# Designing a nanobody against a DUF3343 protein

The target is a DUF3343 domain-containing protein from Bacteroidales.

Target sequence: MRLTMSREDKLLILFESIHKVMLAERLIVKIYKPYQIIPVPKQYSSECGMCIEIISSDKDEIVAELQRNEINFNIVKRGL

Starting nanobody, numbered sequentially along the chain: EVQLVESGGGLVQAGGSLRLSCVASGITISGKLMAWYRQPPGNERDWVATIFEERTWYADSVKGRFTVSRDNAKNTLYLQMNSLEPEDTATYYCWDEEDDIWGQGTLVTVSS

Folding the sequences together gives this model.
């Protein structure tokens, strides 16, 4: 059985560089949250071509971890 | 002048394999973020795979079948495509993220 969440249940985290993406990945792994690394969709502008997709219900925990590590980011909805 | 030149495309039967090459000149690709995209006939360009340093990422539709790699001595990016399906038919492009440069593309046609 395939469990599929809608795009409205997903958020994208945009970063300044691929190095920041990889650092963020390590932090998200440490707090045991699911994620996927994908290209930034064309409708969003970003200096880095890759971003991290997360489940929206995990947003607060993930944001807290990124902020604790002083990582700059921007969050957008995946939809559209 | 920075250039990316793809090659290795052609006609192949479903289940077959191809290796695409992307030769870079005017830049050194070692350690940089490089990617493969493809444009199926009549459709928008879709992401296939990305490589940065030793890390690789793949679109779900190609994971397990395609492998991106590079040979720094030849300044060349590769895409090994196995278990090809008709849905893989597309023009394949390599992309240099830092300079936002695309190659001209190489056509892959997978027959059923």
């Amino acid at each position: 059985m395939r469990l599929t969440m809608s795009r409205e249940d997903k958020l994208l985290i945009l970063f300044e560089s691929i190095h920041k993406v990889m650092l963020a990945e390590r932090l998200i792994v440490k707090i045991y949250k699911p994620y996927q690394i994908i290209p930034v969709p064309k409708q969003y502008s970003s200096e880095c071509g890759m971003c991290i997709e997360i489940i929206s219900s995990d947003k607060d925990e993930i944001v807290a971890e990124l902020q604790r590590n002083e990582i700059n980011f921007n969050i957008v909805k995946r939809g559209l | 002048e920075v250039q990316l030149v793809e090659s290795g495309g052609g006609l192949v039967q479903a289940g077959g394999s191809l290796r695409l090459s992307c030769v870079a000149s005017g830049i050194t690709i070692s350690g940089k973020l490089m990617a493969w995209y493809r444009q199926p006939p009549g459709n928008e360009r879709d992401w296939v795979a990305t490589i940065f340093e030793e890390r690789t990422w793949y679109a779900d539709s190609v994971k397990g079948r395609f492998t991106v790699s590079r040979d720094n001595a030849k300044n060349t990016l590769y895409l090994q495509m196995n278990s090809l399906e008709p849905e893989d038919t597309a023009t394949y492009y390599c992309w240099d993220e830092e300079d936002d440069i695309w190659g001209q593309g190489t056509l892959v046609t997978v027959s059923s």

All structures and outcomes here come from computational predictions of the binding interface, not from measurements.

## CDR2 and the target's helical surface

The first trial changes F to K at position 52 of the binder, and predicted affinity falls sharply relative to the starting design, which is the baseline. F52, in CDR2, rests its ring against target residues I18, H19 and M22. With lysine, the binder has no reliable placement, perhaps because a flexible, charged chain suits this largely nonpolar patch poorly.

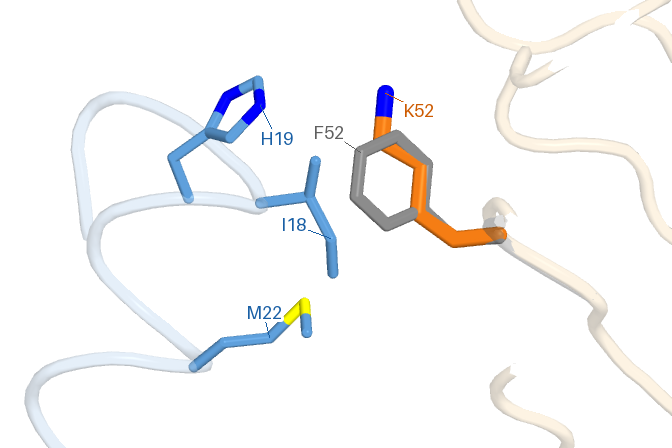
F to K at position 52, overlaid on the baseline pose, with the old side chain gray, the new one orange and target residues I18, H19 and M22 blue. The close-ups each come from a single predicted structure, whose polar contacts are dashed; the text counts only contacts that most of the models share.

Changing F to I at position 52 gives a far poorer predicted binder. The complex is too uncertain to show what replaces the ring's contacts. Isoleucine is nonpolar, so hydrophobicity alone appears insufficient here.

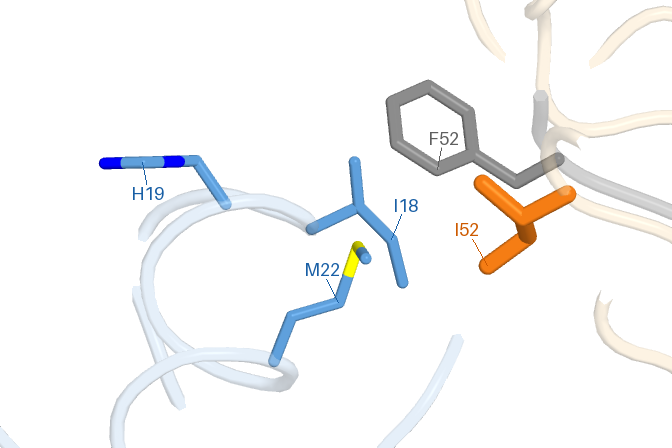
F to I at position 52, beside target residues I18, H19 and M22.

With F to W at position 52, the modelled interface deteriorates severely. Tryptophan keeps an aromatic face, yet no dependable pose emerges. The larger ring may be hard to seat against the target's I18, H19 and M22 in this design, though there are no new contacts to confirm it. The baseline keeps F52.

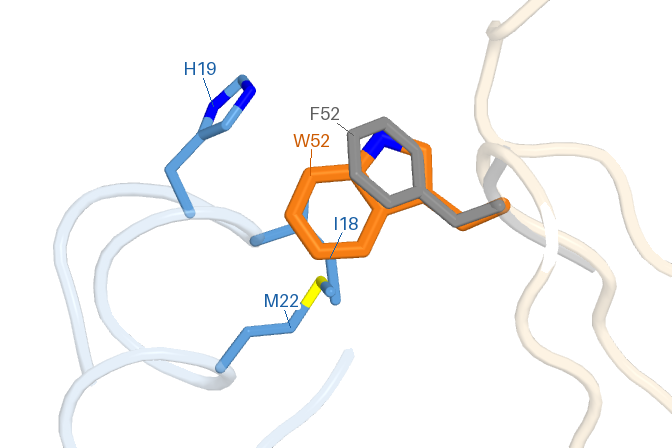
F to W at position 52, overlaid on the baseline pose, with target residues I18, H19 and M22.

## Contacts across the target's helix and strands

In CDR1, L to F at position 33 is predicted to impair binding greatly. The binder's L33 lies against the target's I18, whereas the variant cannot be placed with confidence. A rigid ring may not fit the space that leucine occupies.

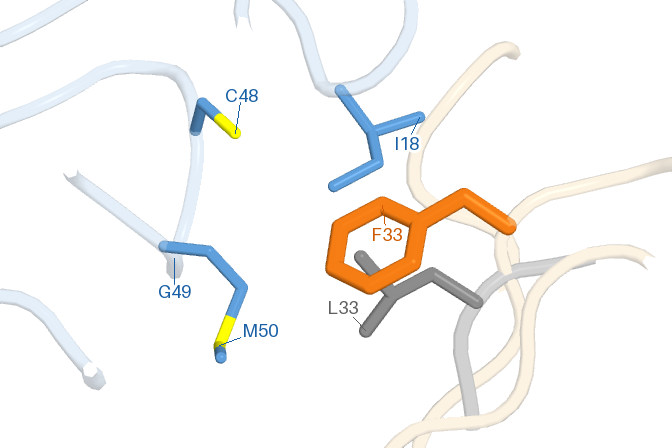
L to F at position 33, with target residues I18, C48, G49 and M50.

Predicted affinity falls with T to I at position 50, in CDR2. The binder's T50 touches the target's M50, a strand residue that happens to share its number. Isoleucine keeps that contact and adds the target's P39, while the binder's L33 also reaches M50. These gains do not explain the loss, although threonine's smaller size or its hydroxyl may matter.

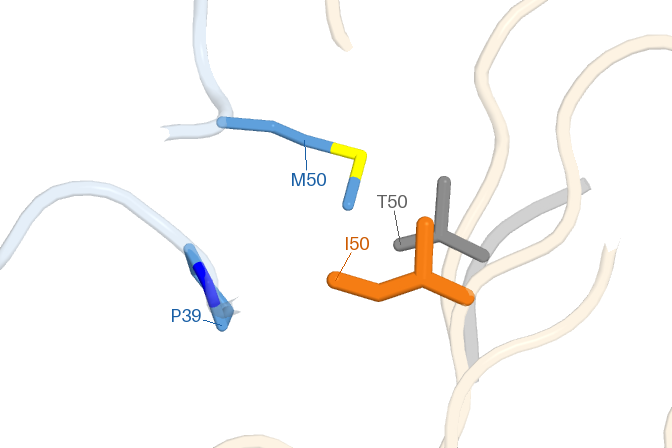
T to I at position 50, with target residues P39 and M50.

The edit R to K at position 55 makes a much poorer predicted binder. R55, in CDR2, forms a salt bridge with the target's E25, and the lysine variant has no trustworthy pose. Since the positive charge is preserved, arginine's longer reach or broader hydrogen-bonding group is probably important.

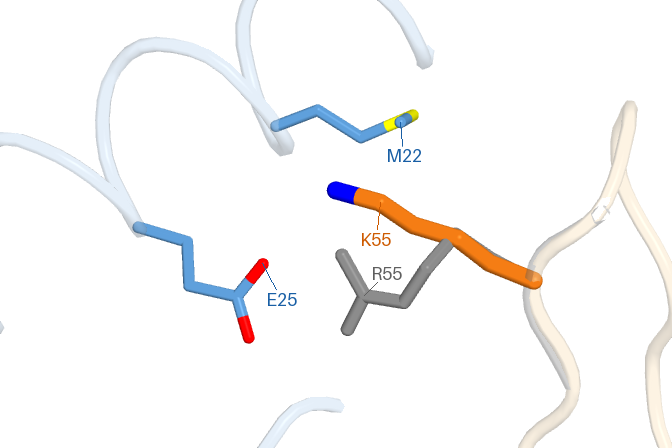
R to K at position 55, overlaid on the baseline pose, with target residues M22 and E25.

Changing F to A at position 52 is predicted to impair binding, though less than the earlier edits there. Where the ring covers the target's I18, H19 and M22, alanine only grazes I18. Lost packing plausibly accounts for the decline, and a small side chain may disturb the pose less than a large one that fits badly.

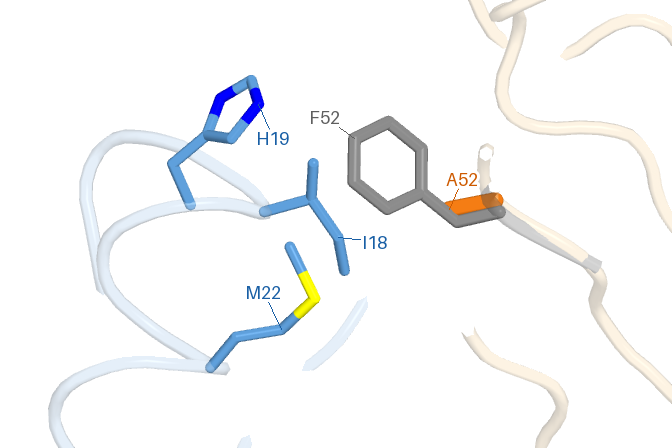
F to A at position 52, facing target residues I18, H19 and M22.

After W to F at position 57, predicted affinity falls steeply. W57, in CDR2, sits against I37 and M50 on the target's strands, but with phenylalanine the binder's position becomes uncertain. The smaller ring may be unable to span that surface. The starting design is still the baseline.

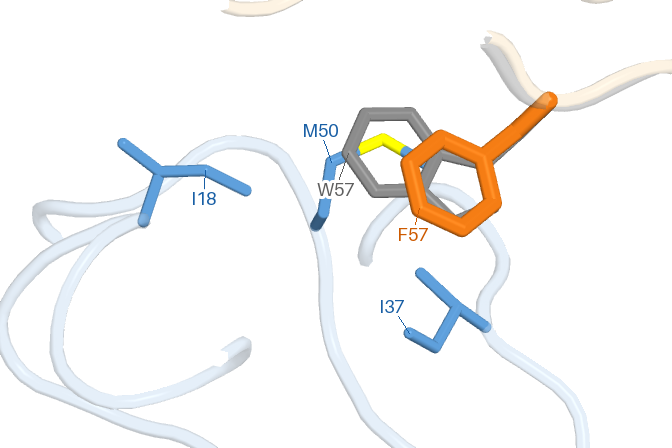
W to F at position 57, overlaid on the baseline pose, with target residues I18, I37 and M50.

## CDR3 at the target's loop, CDR2 at its helix

With E to M at position 97, the modelled interface improves. E97, in CDR3, makes a hydrogen bond to the backbone of the target's G49. Methionine trades that bond for packing against the same glycine, and the binder's L33 gains contact with the target's M50. Taking a charged group out of water is costly, so a flexible nonpolar chain may suit this spot better. The edit is carried into the baseline.

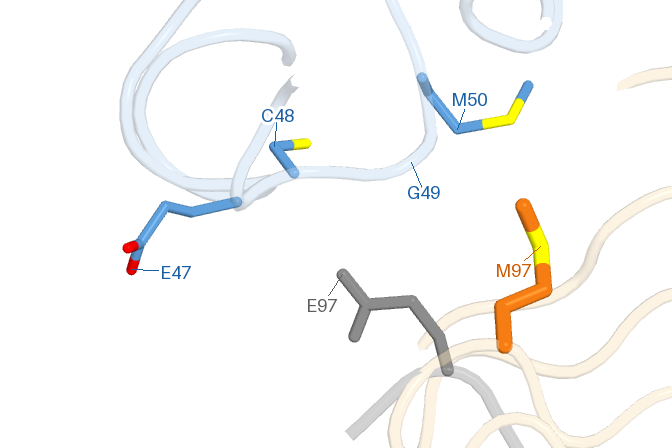
E to M at position 97, with target residues E47, C48, G49 and M50.

On this baseline, F to W at position 52 yields a better predicted binder. Tryptophan meets the same target residues as phenylalanine, I18, H19 and M22, and may cover them more fully. Compared with the baseline's model, the binder's W57 shifts from the target's I18 to its M50, while framework residue W47 loses touch with M50.

The same edit was strongly unfavorable in the starting design, and the two backgrounds differ only at position 97. Its predicted effect therefore depends on that residue, possibly because methionine lets the binder settle in a way that accommodates the larger ring. The baseline now carries W52 and M97.

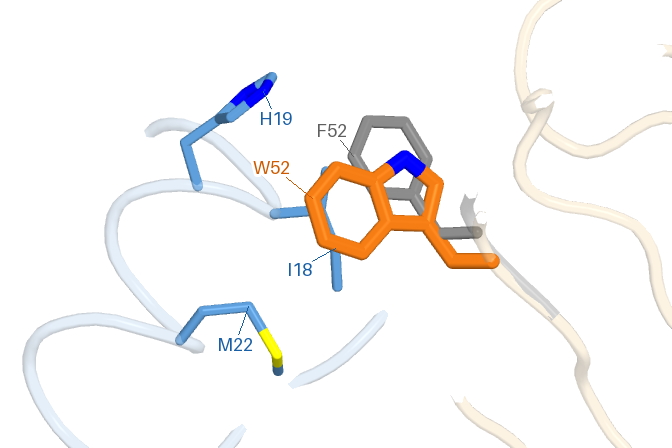
F to W at position 52, beside target residues I18, H19 and M22.

## The target's strands and neighboring loop

Predicted affinity is essentially unchanged by T to L at position 50. Leucine gives up threonine's contact with the target's M50 and lies against I38 and P39 instead. Elsewhere, the binder's L33 picks up the target's G49, while R55 in CDR2 loses its packing against the target's M22. The gains and losses may cancel, and the baseline retains T50.

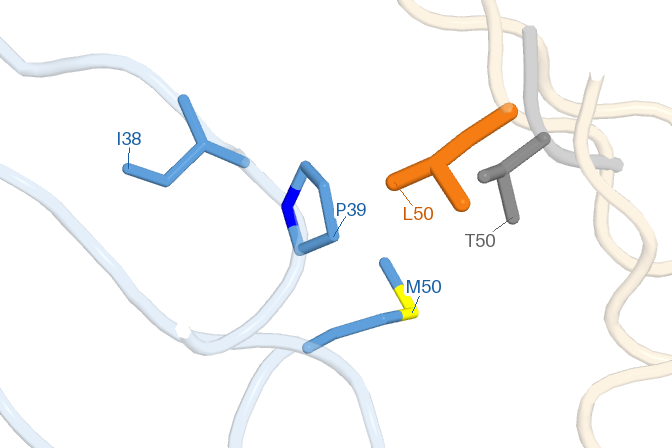
T to L at position 50, with target residues I38, P39 and M50.

The edit M to L at position 97 is predicted to impair binding severely. Methionine rests against the target's G49, which leucine scarcely reaches, and the binder's W47 also loses contact with the target's I38. The two side chains are similarly nonpolar, so methionine's longer, unbranched shape seems to be what counts.

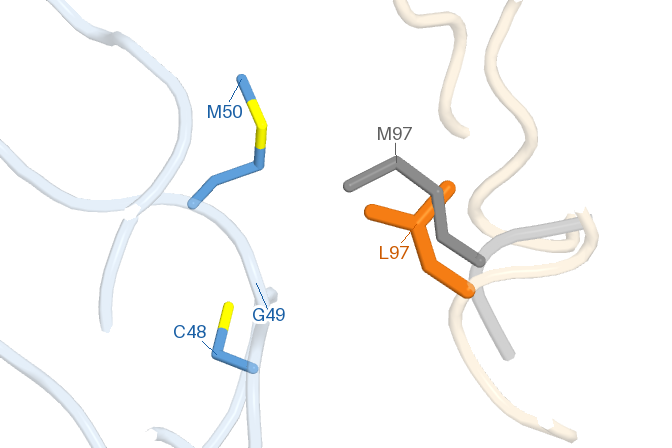
M to L at position 97, with target residues C48, G49 and M50.

Changing W to R at position 57 produces a far poorer predicted binder. In the baseline, W57 bridges the target's helix and strands by touching M22, I37 and M50. Arginine would bring a charge to these nonpolar residues, and no convincing complex is found. Together with the phenylalanine trial, this suggests that the site needs both breadth and hydrophobicity.

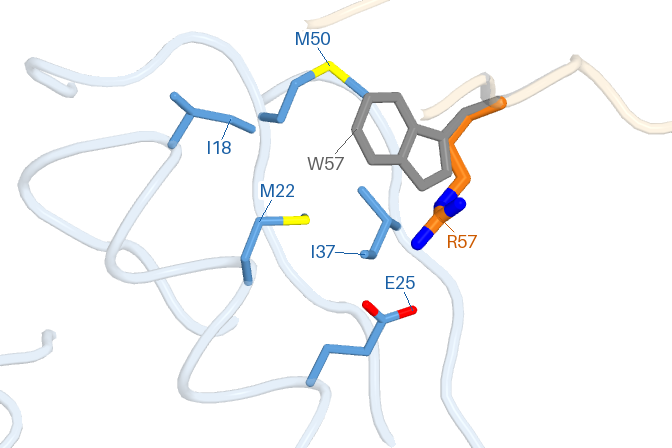
W to R at position 57, overlaid on the baseline pose, with target residues I18, M22, E25, I37 and M50.

With T to F at position 50, the modelled interface deteriorates greatly. The ring keeps contact with the target's M50 and adds I38 and P39, while the binder's R55 no longer lies against the target's M22. Leucine lost that same R55 contact at no net cost, so it is unlikely to be the whole explanation. The rigid ring may crowd the interface.

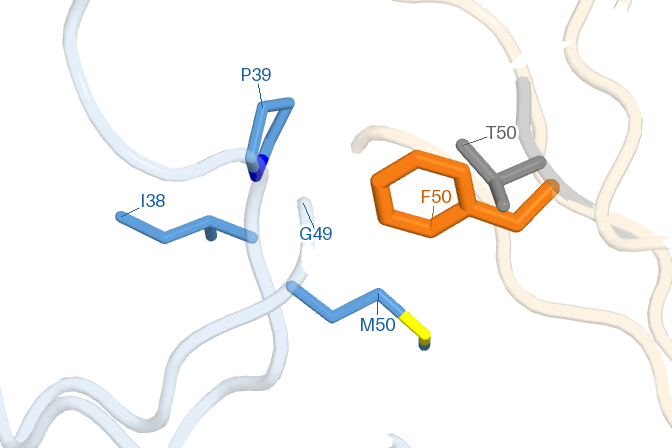
T to F at position 50, with target residues I38, P39, G49 and M50.

After M to Y at position 97, predicted affinity falls a long way. Methionine's fit against the target's G49 gives way to an unreliable pose. Glycine has no side chain, so its partner must approach the backbone closely, which may be harder for a bulky ring than for a pliable chain.

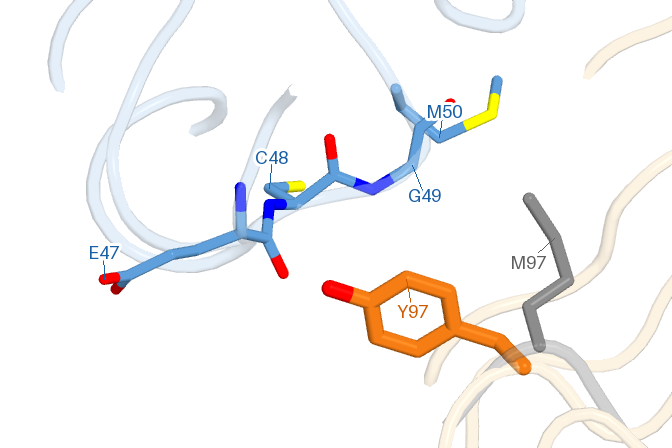
M to Y at position 97, overlaid on the baseline pose, with target residues E47, C48, G49 and M50.

## Nonpolar contacts from CDR2 and CDR1

The edit W to L at position 52 makes a much poorer predicted binder. W52 covers the target's I18, H19 and M22, whereas the leucine variant has no well-defined placement. As with isoleucine earlier, a branched aliphatic chain appears to be a poor substitute for a flat ring.

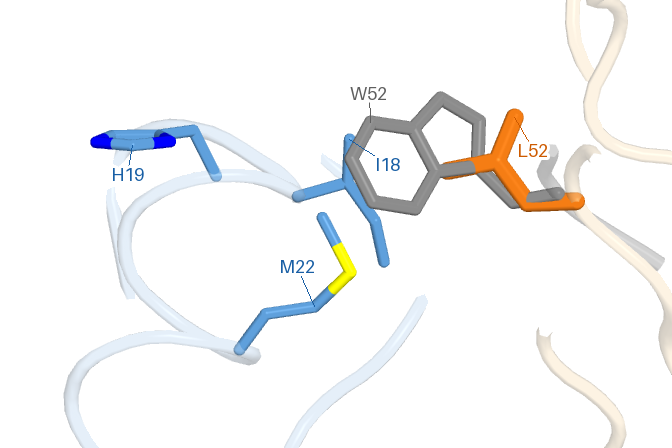
W to L at position 52, with target residues I18, H19 and M22.

Changing L to I at position 33 is predicted to impair binding heavily. In this baseline the binder's L33 touches the target's M50, and with isoleucine the arrangement of the complex is in doubt. The edit only moves a branch closer to the backbone, so this trial and the phenylalanine one both point to a site sensitive to shape.

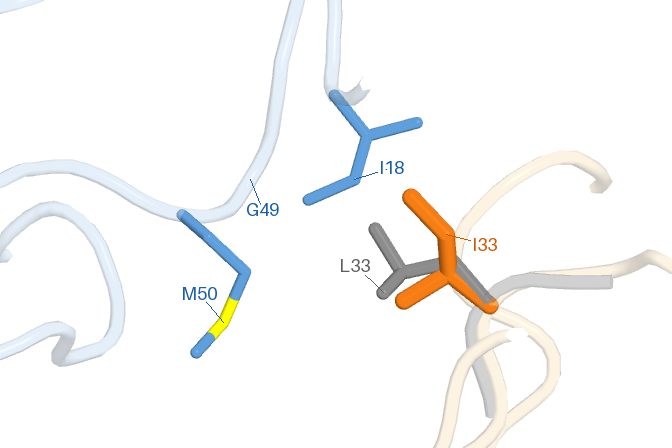
L to I at position 33, overlaid on the baseline pose, with target residues I18, G49 and M50.

## The whole interface

The best design combines E to M at position 97 with F to W at position 52. It is a far better predicted binder than the starting nanobody, although its interface is modelled with only moderate confidence.

Final sequence: EVQLVESGGGLVQAGGSLRLSCVASGITISGKLMAWYRQPPGNERDWVATIWEERTWYADSVKGRFTVSRDNAKNTLYLQMNSLEPEDTATYYCWDMEDDIWGQGTLVTVSS

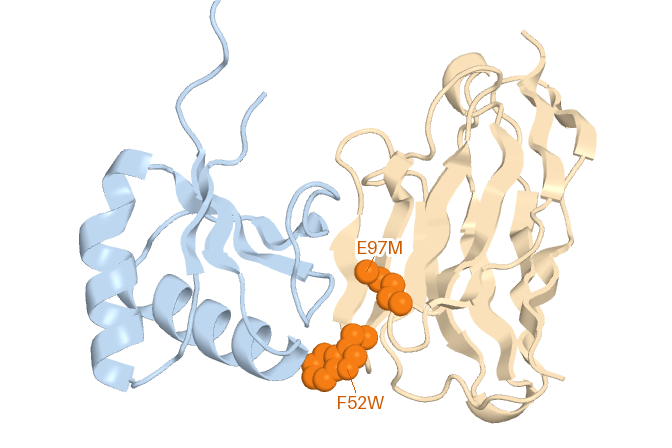
The final complex, with the target pale blue, the binder pale orange and the side chains that differ from the start as orange spheres.

The predictions favor a binder that covers this target's nonpolar surface with broad aromatic rings from CDR2: W52 over the target's I18, H19 and M22, and W57 over its M22, I37 and M50. In CDR3 they favor long, flexible, uncharged M97 against the target's G49. Tryptophan is preferred at position 52 when M97 is present, while phenylalanine is preferred alongside E97.

Around this core, the models favor the binder's L33 and small T50 against the target's M50, with leucine tolerated at position 50, and R55 for its salt bridge to the target's E25. In the framework, W47 lies against the target's I38 and P39, and E44 pairs with the target's K42, though no trial tests either position.

The predictions argue against charged or aliphatic replacements at binder position 52, a smaller ring or a charge at 57, isoleucine or phenylalanine at 33 and 50, lysine at 55, and leucine or tyrosine at 97. Against this target, they favor side chains whose shape and reach match the site as well as their chemical class does.